# Reading a three-helix binder against a flavoenzyme-family barrel: questions and predictions

## The starting design and how it sits

The target is a pyridoxamine 5'-phosphate oxidase family protein from Streptomyces, possibly one domain of it. The binder is a 78-residue minibinder. Every structure and every outcome here is computed, with a model judging the interface in place of any laboratory measurement.

Target sequence: MENRPVGSAAVAPAGPTPRRRTEEIGTEEALRLLGTVGLGRIVFTRHALPAVRPVNHLLDDGDIIVRVQDGSTLAALLTAPDSPDVVVAYEADAIDPDTRLGWSVVATGYASAVTDPTELNHYAQRLKSWADAPPSGAVRIRPGVVTGFRLRAVNS

Starting design: NILTEEELEESKIRQKFREFKEEVERRLKKGESLNSPSLQRMMVILVISVIIFYRIFGKPVDFFEEILEFFKAYAKLQ

Backbone model:
Amino acid sequence: MENRPVGSAAVAPAGPTPRRRTEEIGTEEALRLLGTVGLGRIVFTRHALPAVRPVNHLLDDGDIIVRVQDGSTLAALLTAPDSPDVVVAYEADAIDPDTRLGWSVVATGYASAVTDPTELNHYAQRLKSWADAPPSGAVRIRPGVVTGFRLRAVNS
Amino acid sequence: NILTEEELEESKIRQKFREFKEEVERRLKKGESLNSPSLQRMMVILVISVIIFYRIFGKPVDFFEEILEFFKAYAKLQ
């Protein structure tokens, strides 16, 4: 175990810096940004442990609609008889890999299965990847809290 | 100010981890259930924050192993 003298060595790095800062964005803008992309990741609890899944989504009237398939753990949890709504977090982002600038949005709320066949058909038409894939289900996330931030360049 | 953006964000996540641990310990001491929406919310928020940190900074928080060890112990309580 090495004791850091004054700890200041990390405070004065020589030259190369990711010159970025975060700027918080409001709920309305965060939801709008989330609606501009179609891929994110959902975090939920299964057997007392966190589970993370990449999924395709769309935004419908403030709700996040997520495609699920392949007997997913999330679909099974939500379609069980008498199952309660599941607490989830959902994140989507657009961060340019070269500039490392962009945004990230996270929504927390409850997820429930979409069971109405008319809604399922509607979402299948709006999610192009669904049109090219085997039949799958959908999950509706009702956001409770939506936050986000932008990554912006810092001029010295 | 003095803290880098990375250090500031990391400290926020460490605080979320501490709050999650303290709430789990409080429930165990009082015999309360660990299966609650509020505890689940704390857990998913912690996990997504760690993921976001990784995507922004290209590395996990410096206490990531401590988080993993806590979840391993937490799973044995079930």

Helix 2 of the binder does most of the touching. Its V44, V47 and I48 rest on the target's V43, its M43 meets the target's P50, and its R55 forms a salt bridge with the target's D93. Further along, I52 and I56 reach the target's F149. Helix 3 adds F71, Y74 and A75, which lie against the target's A48, L49 and P50. Helix 1 comes near the target's R20, R21 and T22 through E5. Each mutant below is compared with the running best, at first this design, and replaces it only if it is predicted to bind better.

## Helix 2 on the V43 patch, and the ends of helices 1 and 3

Take V44L with F57W. The binder's V44 sits against the target's V43, F44 and A89, while F57 only grazes the target's R20. Is binding increased, decreased or unchanged?

Prediction: unchanged. L44 keeps V43 and F44 and reaches V87 and V88, and W57 rests more fully on R20, but the backbone hydrogen bond from the binder's I56 to R20 disappears. Possibly the gains and the loss offset each other. The running best stays the starting design.

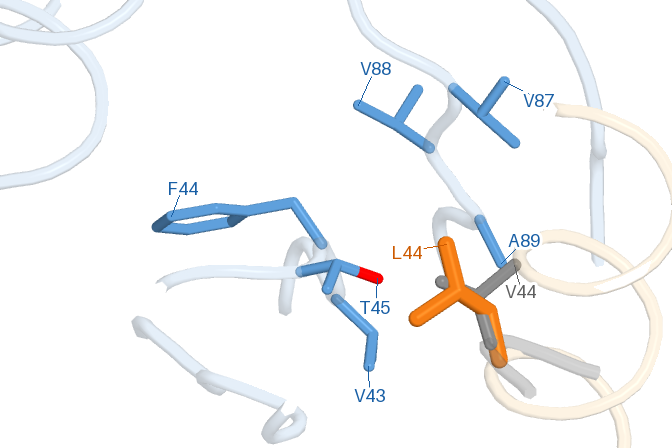
Close-up of V44L, with the old side chain in gray, the new one in orange and the target's residues, including V43, F44 and A89, in blue. The close-ups each come from a single predicted structure, whose polar contacts are dashed; some don't hold up in repeat predictions, and the text doesn't count them.

Y74, on helix 3, lies against the target's A48. What does Y74W do to the binding of the binder?

Prediction: it leaves binding unchanged. W74 still covers A48 and adds a side-chain hydrogen bond to that residue's backbone. The likely reading is that Y74 already fills this spot well enough for a larger aromatic ring to add little. The running best stays as it was.

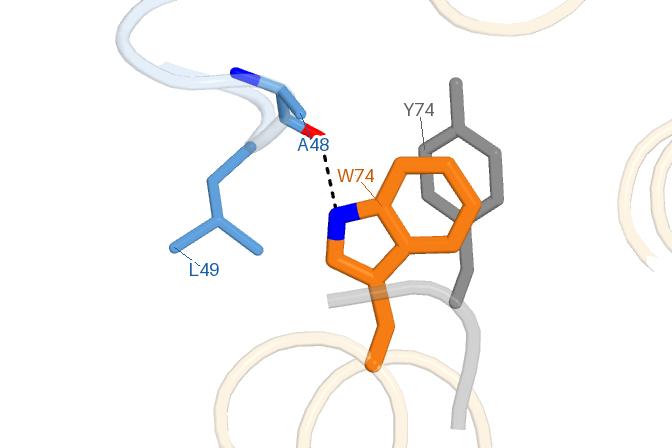
Close-up of Y74W beside the target's A48 and L49.

E5, near the start of helix 1, makes only light contact with the target's R20, R21 and T22. Is binding enhanced by E5Q?

Prediction: no, essentially unaltered. Q5 rests on R21 and hydrogen-bonds to T22, yet it gives up the negative charge that suits a site with two arginines. That trade may explain the flat result. The running best is not replaced.

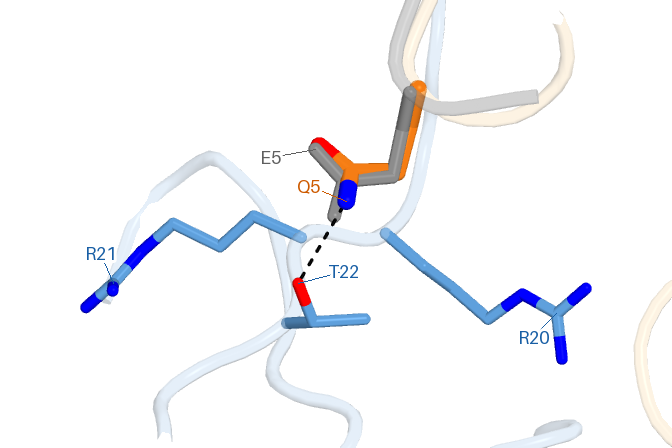
Close-up of E5Q near the target's R20, R21 and T22.

Now combine V44T with R55T. V44 rests on the target's V43, F44 and A89. R55 pairs with D93, though it also sits near the like-charged R41 of the target. Classify the effect on binding.

Prediction: strongly decreased. The model no longer settles on a reliable placement, so there are no new contacts to read. Threonine is more polar than valine, and it cannot replace arginine's charge beside D93; either loss could contribute, and the pair does not separate them. The running best stays.

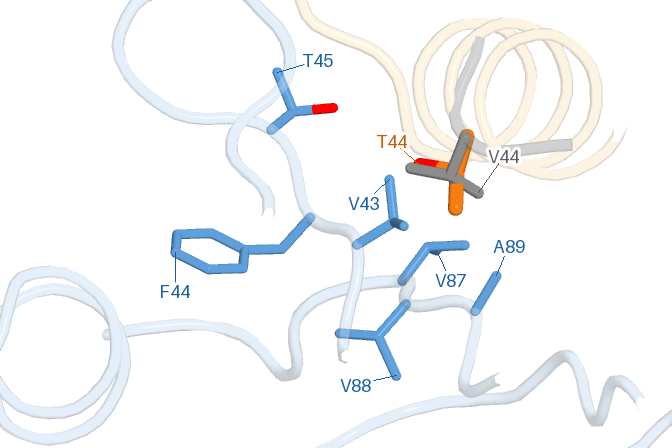
Close-up of V44T among the target's V43, F44, V88 and A89.

## Around P50, E91 and A48

M43, on helix 2, touches the target's P50. Explain what M43V does to binding.

Prediction: it enhances binding. V43 keeps P50 and adds the target's T45. Elsewhere, the binder's R41 gains a hydrogen bond to Y110, while its I45 loses T108. A compact, less flexible greasy side chain probably suits this spot better than methionine. As the only change made, M43V earns the credit and joins the running best.

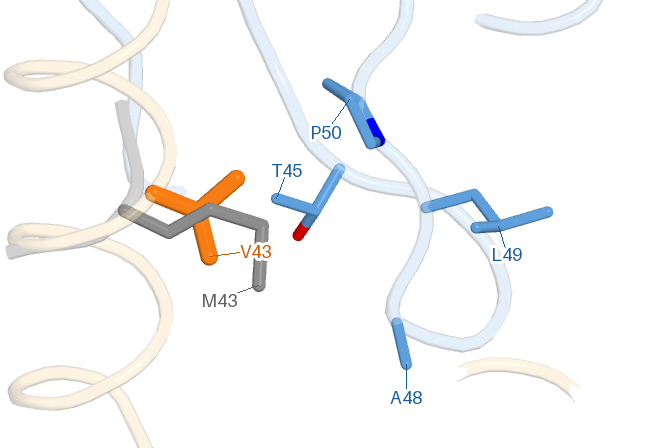
Close-up of M43V beside the target's T45, L49 and P50.

Next, I52V comes with Y74F. I52 contacts the target's E91, V106 and F149, and Y74 still covers A48. Is binding enhanced by this mutant?

Prediction: yes, enhanced. V52 keeps E91 and F149 but gives up V106, while F74 holds A48 and adds L49. Removing tyrosine's hydroxyl may suit this greasy corner, but the two changes arrive together and neither can be credited alone. Both are carried forward.

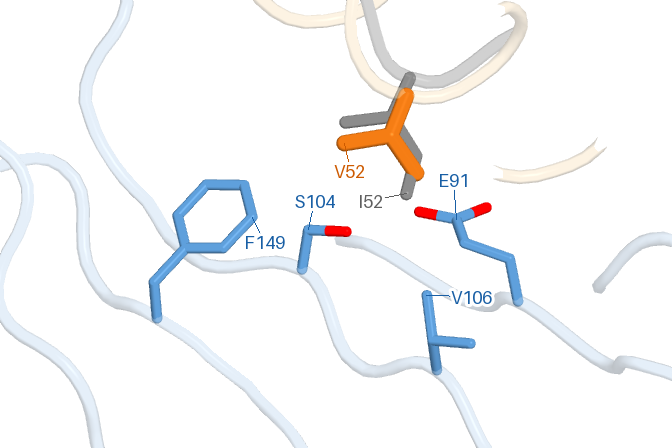
Close-up of I52V near the target's E91, V106 and F149.

E5G and Q78M alter opposite ends of the chain. E5 still touches R20, R21 and T22 only lightly, and Q78 does the same with H47 and A48. Does binding increase, decrease or stay unchanged?

Prediction: unchanged. G5 has no steady contact, whereas M78 settles on A48. The binder's I56 gains a backbone hydrogen bond to the target's R100, and its Q40 loses V87. Both original contacts are weak, which may be why so little shifts. The running best stays.

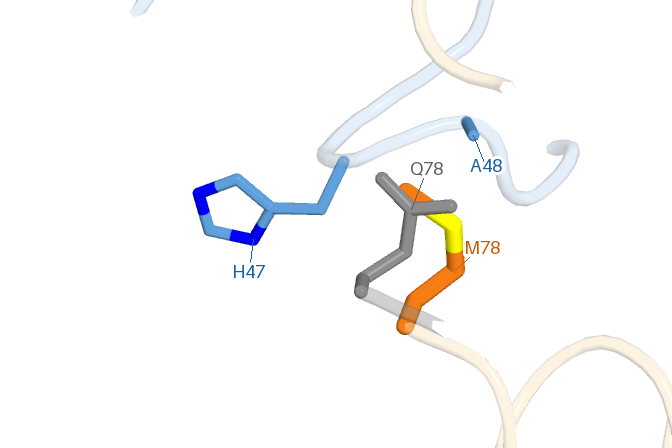
Close-up of Q78M beside the target's H47 and A48.

## Helix 1 beside T22, and helix 3 away from the target

E5D and E9H fall on helix 1. E5 has its light contacts with R20, R21 and T22, and E9 has no steady target contact. What does this mutant do to binding?

Prediction: it enhances binding. D5 hydrogen-bonds to both the side chain and the backbone of T22, and H9 hydrogen-bonds to T22 while resting on F149. Elsewhere, the binder's R41 gains V87, Q40 loses V87 and I56 loses F149. Two polar side chains now serve a polar residue, a plausible source of the gain, though the credit is shared. Both changes join the running best.

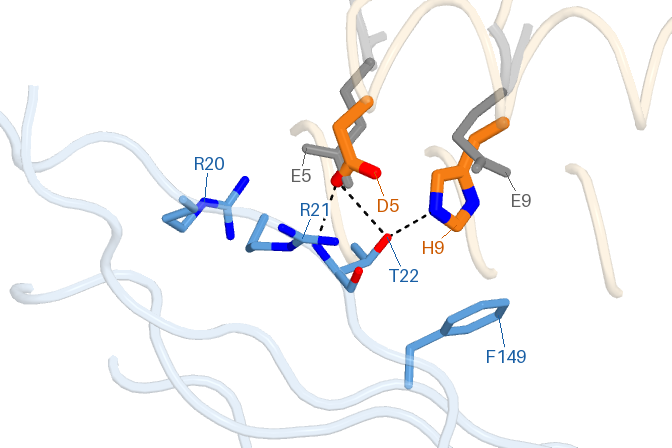
Close-up of E5D and E9H near the target's R20, R21, T22 and F149.

K72, on helix 3, has no steady target contact. Is binding enhanced by K72E?

Prediction: no, essentially unaltered. E72 touches nothing on the target either. Even a reversal of charge seems to matter little at this distance. The running best stays.

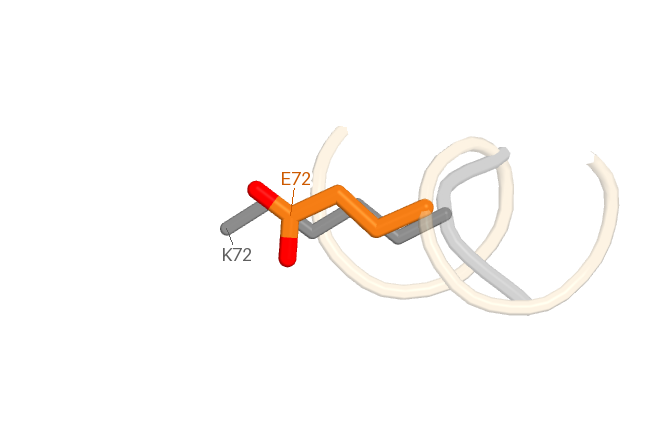
Close-up of K72E, with no target residue near enough to be drawn.

## The V43 to V106 patch, and positions beyond it

I48H is paired with Q78S. I48, on helix 2, rests on the target's V43, A89, E91 and V106, while Q78 lightly touches H47 and A48. Classify the effect on binding.

Prediction: strongly decreased. No trustworthy placement emerges, so the new contacts cannot be described. Histidine is a polar ring in a largely greasy pocket, which makes it the likelier cause, but Q78S is not tested alone. The running best stays.

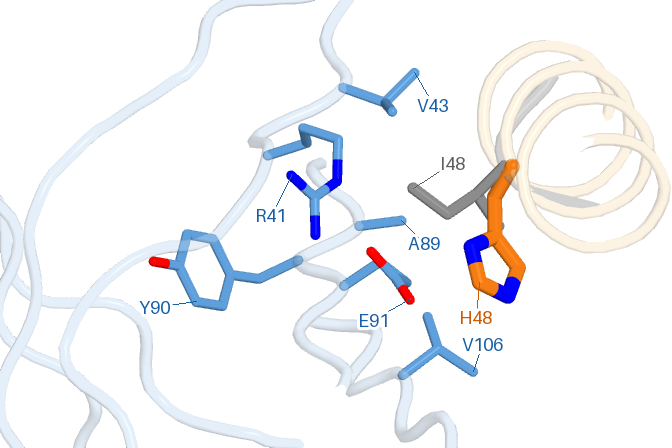
Close-up of I48H among the target's V43, A89, E91 and V106.

E69D and K72E both lie on helix 3, and neither original residue has a steady target contact. Explain what the mutant does to binding.

Prediction: it leaves binding unchanged. D69 and E72 make no steady contact either, so the interface has little reason to respond. The running best stays.

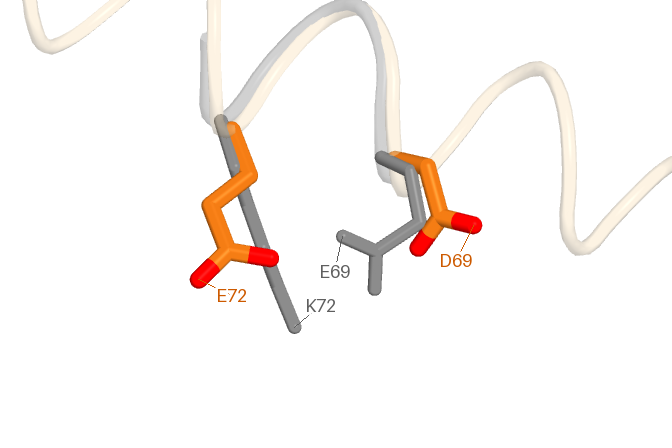
Close-up of E69D and K72E, with no target residue near enough to be drawn.

V47A is joined by F64Q. V47, on helix 2, touches the target's V43 and P50; F64, on helix 3, has no steady target contact. Is binding enhanced?

Prediction: no, essentially unaltered. A47 keeps P50 but loses V43, Q64 remains without contact, and the binder's Q40 regains V87. Alanine is smaller but still nonpolar, which may be why the site tolerates it. The running best stays.

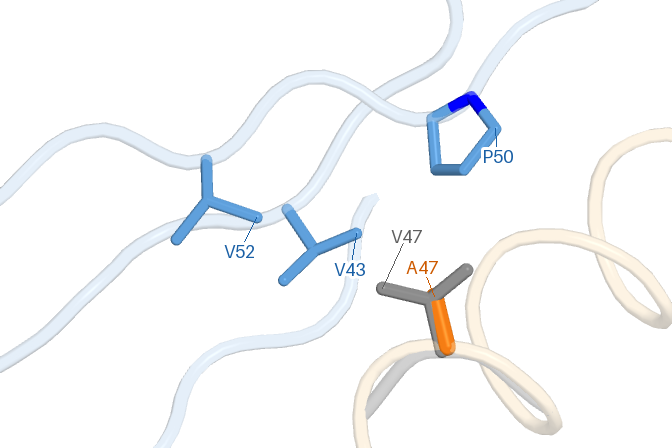
Close-up of V47A near the target's V43, P50 and V52.

I48N comes with F74M. I48 has its four contacts, V43, A89, E91 and V106, and F74 rests on A48 and L49. Is binding increased, decreased or unchanged?

Prediction: decreased. N48 keeps V43 and A89 but loses E91 and V106, and M74 has only a faint hold on A48 and L49. A polar amide in a greasy pocket and a weaker grip from helix 3 are both plausible causes, and they cannot be separated here. The running best stays.

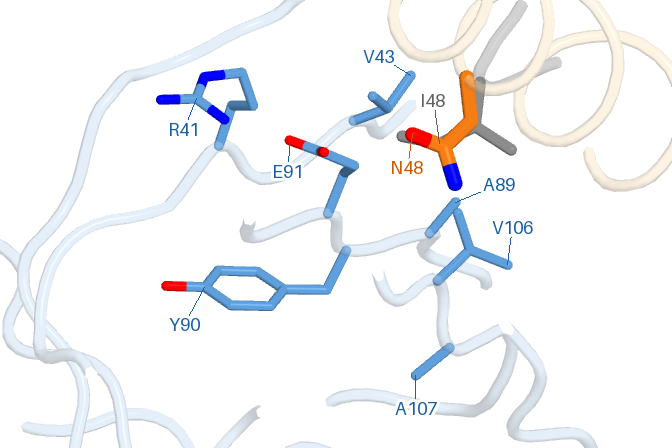
Close-up of I48N among the target's V43, A89, E91 and V106.

K29E, at the far end of helix 1, is tried with K72E. Neither lysine has a steady target contact. What happens to binding?

Prediction: it is left unchanged. Neither glutamate finds a contact, and the two charge reversals appear too remote to matter. The running best stays.

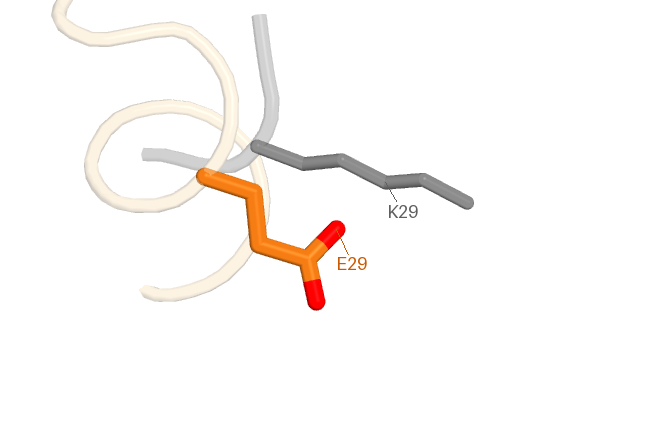
Close-up of K29E, with no target residue near enough to be drawn.

## Along helix 2, from T45 to D93

Q40M and I51F come together. Q40 rests on the target's T45, and I51 on the target's R41 and V52. Is binding enhanced by this mutant?

Prediction: no, essentially unaltered. M40 keeps T45 and adds A48; F51 keeps R41 and swaps V52 for E91. The binder's R55 also moves out of the target R41's neighborhood. The new contacts roughly replace the old, which fits a flat result. The running best stays.

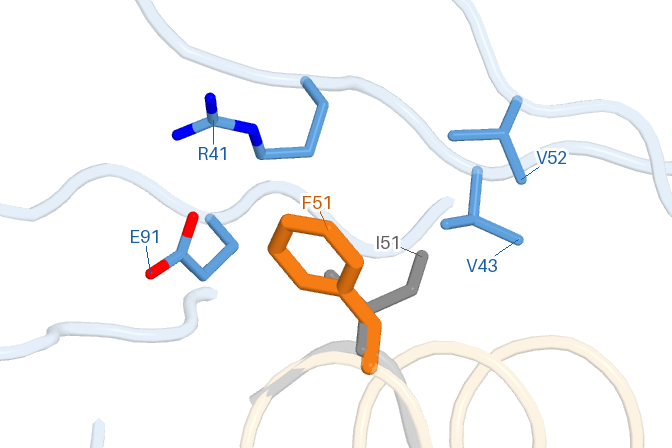
Close-up of I51F near the target's R41, V52 and E91.

I45, on helix 2, has a light touch on the target's T108. Classify the effect of I45T.

Prediction: unchanged. T45 has no steady contact with the target. Since I45 contributes so little contact, a smaller and more polar side chain probably costs little. The running best stays.

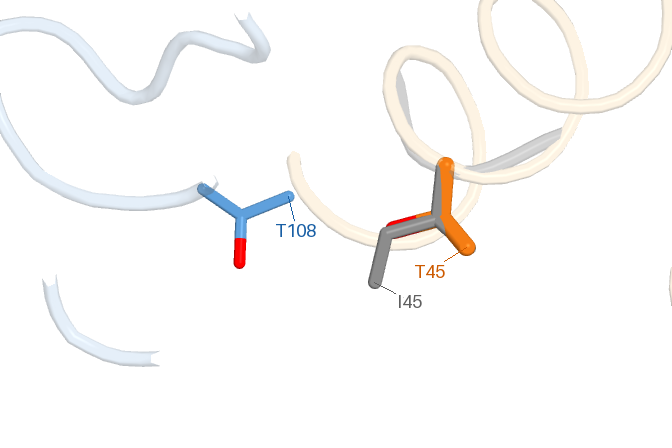
Close-up of I45T beside the target's T108.

I51L is tried with F57Q. I51 touches the target's R41 and V52, and F57 grazes R20. Explain what the mutant does to binding.

Prediction: it impairs binding. L51 keeps V52 but loses R41, while Q57 only grazes R20 and R100. The binder's I56 gains a backbone hydrogen bond to R100, but D5 and H9 lose side-chain hydrogen bonds to T22. Leucine's different shape may fit less well than isoleucine, though F57Q could share the blame. The running best stays.

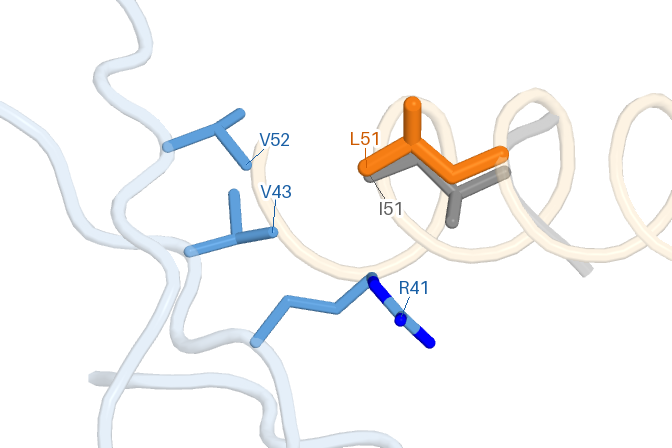
Close-up of I51L near the target's R41, V43 and V52.

D5F and V47E are combined. D5 hydrogen-bonds to the side chain and backbone of T22, and V47 rests on the target's V43 and P50. Is binding enhanced?

Prediction: no, strongly diminished. The model finds no dependable placement to read. Phenylalanine cannot supply the aspartate's hydrogen bonds, and glutamate puts a charge on a greasy patch; either could do the damage, or both. The running best stays.

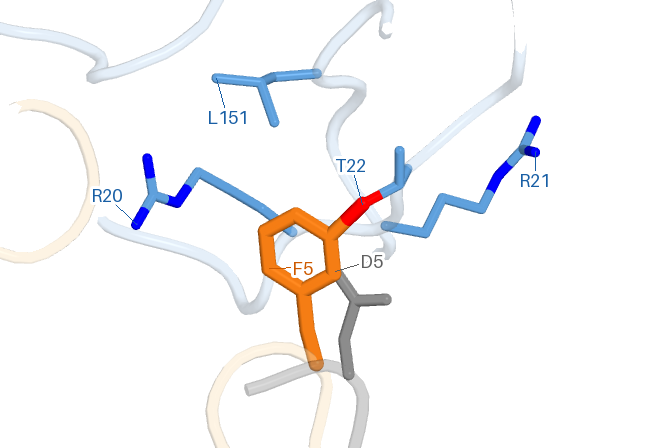
Close-up of D5F near the target's R20, R21, T22 and L151.

R55K and F74I make the next mutant. R55 pairs with the target's D93 near the like-charged R41, and F74 rests on A48 and L49. Classify the effect on binding.

Prediction: unchanged. K55 keeps the salt bridge, and I74 holds L49 but loses A48. Elsewhere, the binder's N35 gains a hydrogen bond to A48's backbone, Q40 gains V87 and F71 gains L49. Keeping the positive charge at 55 and a greasy residue at 74 probably preserves the essentials. The running best stays.

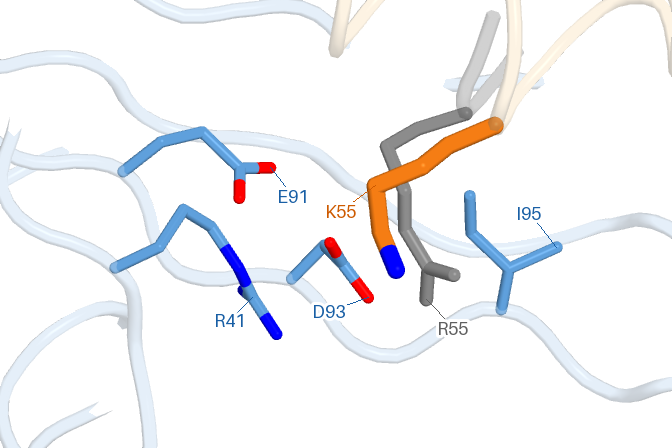
Close-up of R55K near the target's R41, E91 and D93.

## The design that results

The overall best carries M43V, I52V, Y74F, E5D and E9H. It is predicted to bind far better than the starting design, with a confidently modelled interface.

Final design: NILTDEELHESKIRQKFREFKEEVERRLKKGESLNSPSLQRMVVILVISVIVFYRIFGKPVDFFEEILEFFKAFAKLQ

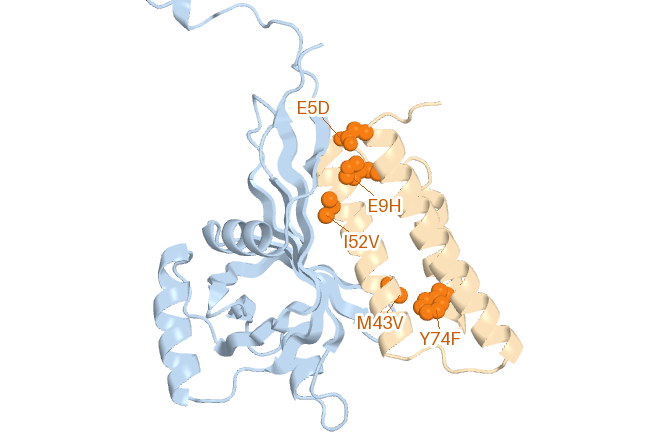
The whole final complex, with the target in pale blue, the binder in pale orange and the side chains that differ from the start as orange spheres.

## What this target wants from a binder

The predictions favor a greasy face on helix 2. Position 43 has the clearest lesson: valine, tested alone, is preferred to methionine beside the target's T45 and P50. Position 44 accepts valine or leucine, while threonine appears only in a failing pair. Position 48 looks best as isoleucine, since both mutants with a polar residue there do worse, though each carries a second change. Position 47 tolerates alanine, and glutamate there is suspect. Position 51 accepts isoleucine or phenylalanine, with leucine doubtful. Valine at 52 is part of a winning pair.

At position 55, a positive charge facing the target's D93 is the safe choice: arginine and lysine perform alike, and threonine appears only in a failing pair. On helix 3, position 74 suits a greasy or aromatic side chain against A48 and L49, with methionine less certain.

On helix 1, aspartate at 5 and histidine at 9 are favored together, both serving the target's T22. A hydrogen bond there is no guarantee, since glutamine at 5 also forms one without a gain. Phenylalanine at 5 is best avoided, though its only test includes V47E.

Changes at 29, 69 and 72, all without steady target contact, are predicted to do little for binding. The main thing to avoid is a polar or charged side chain pushed into the greasy center of helix 2, although I45T shows that its lightly touching edge is more forgiving.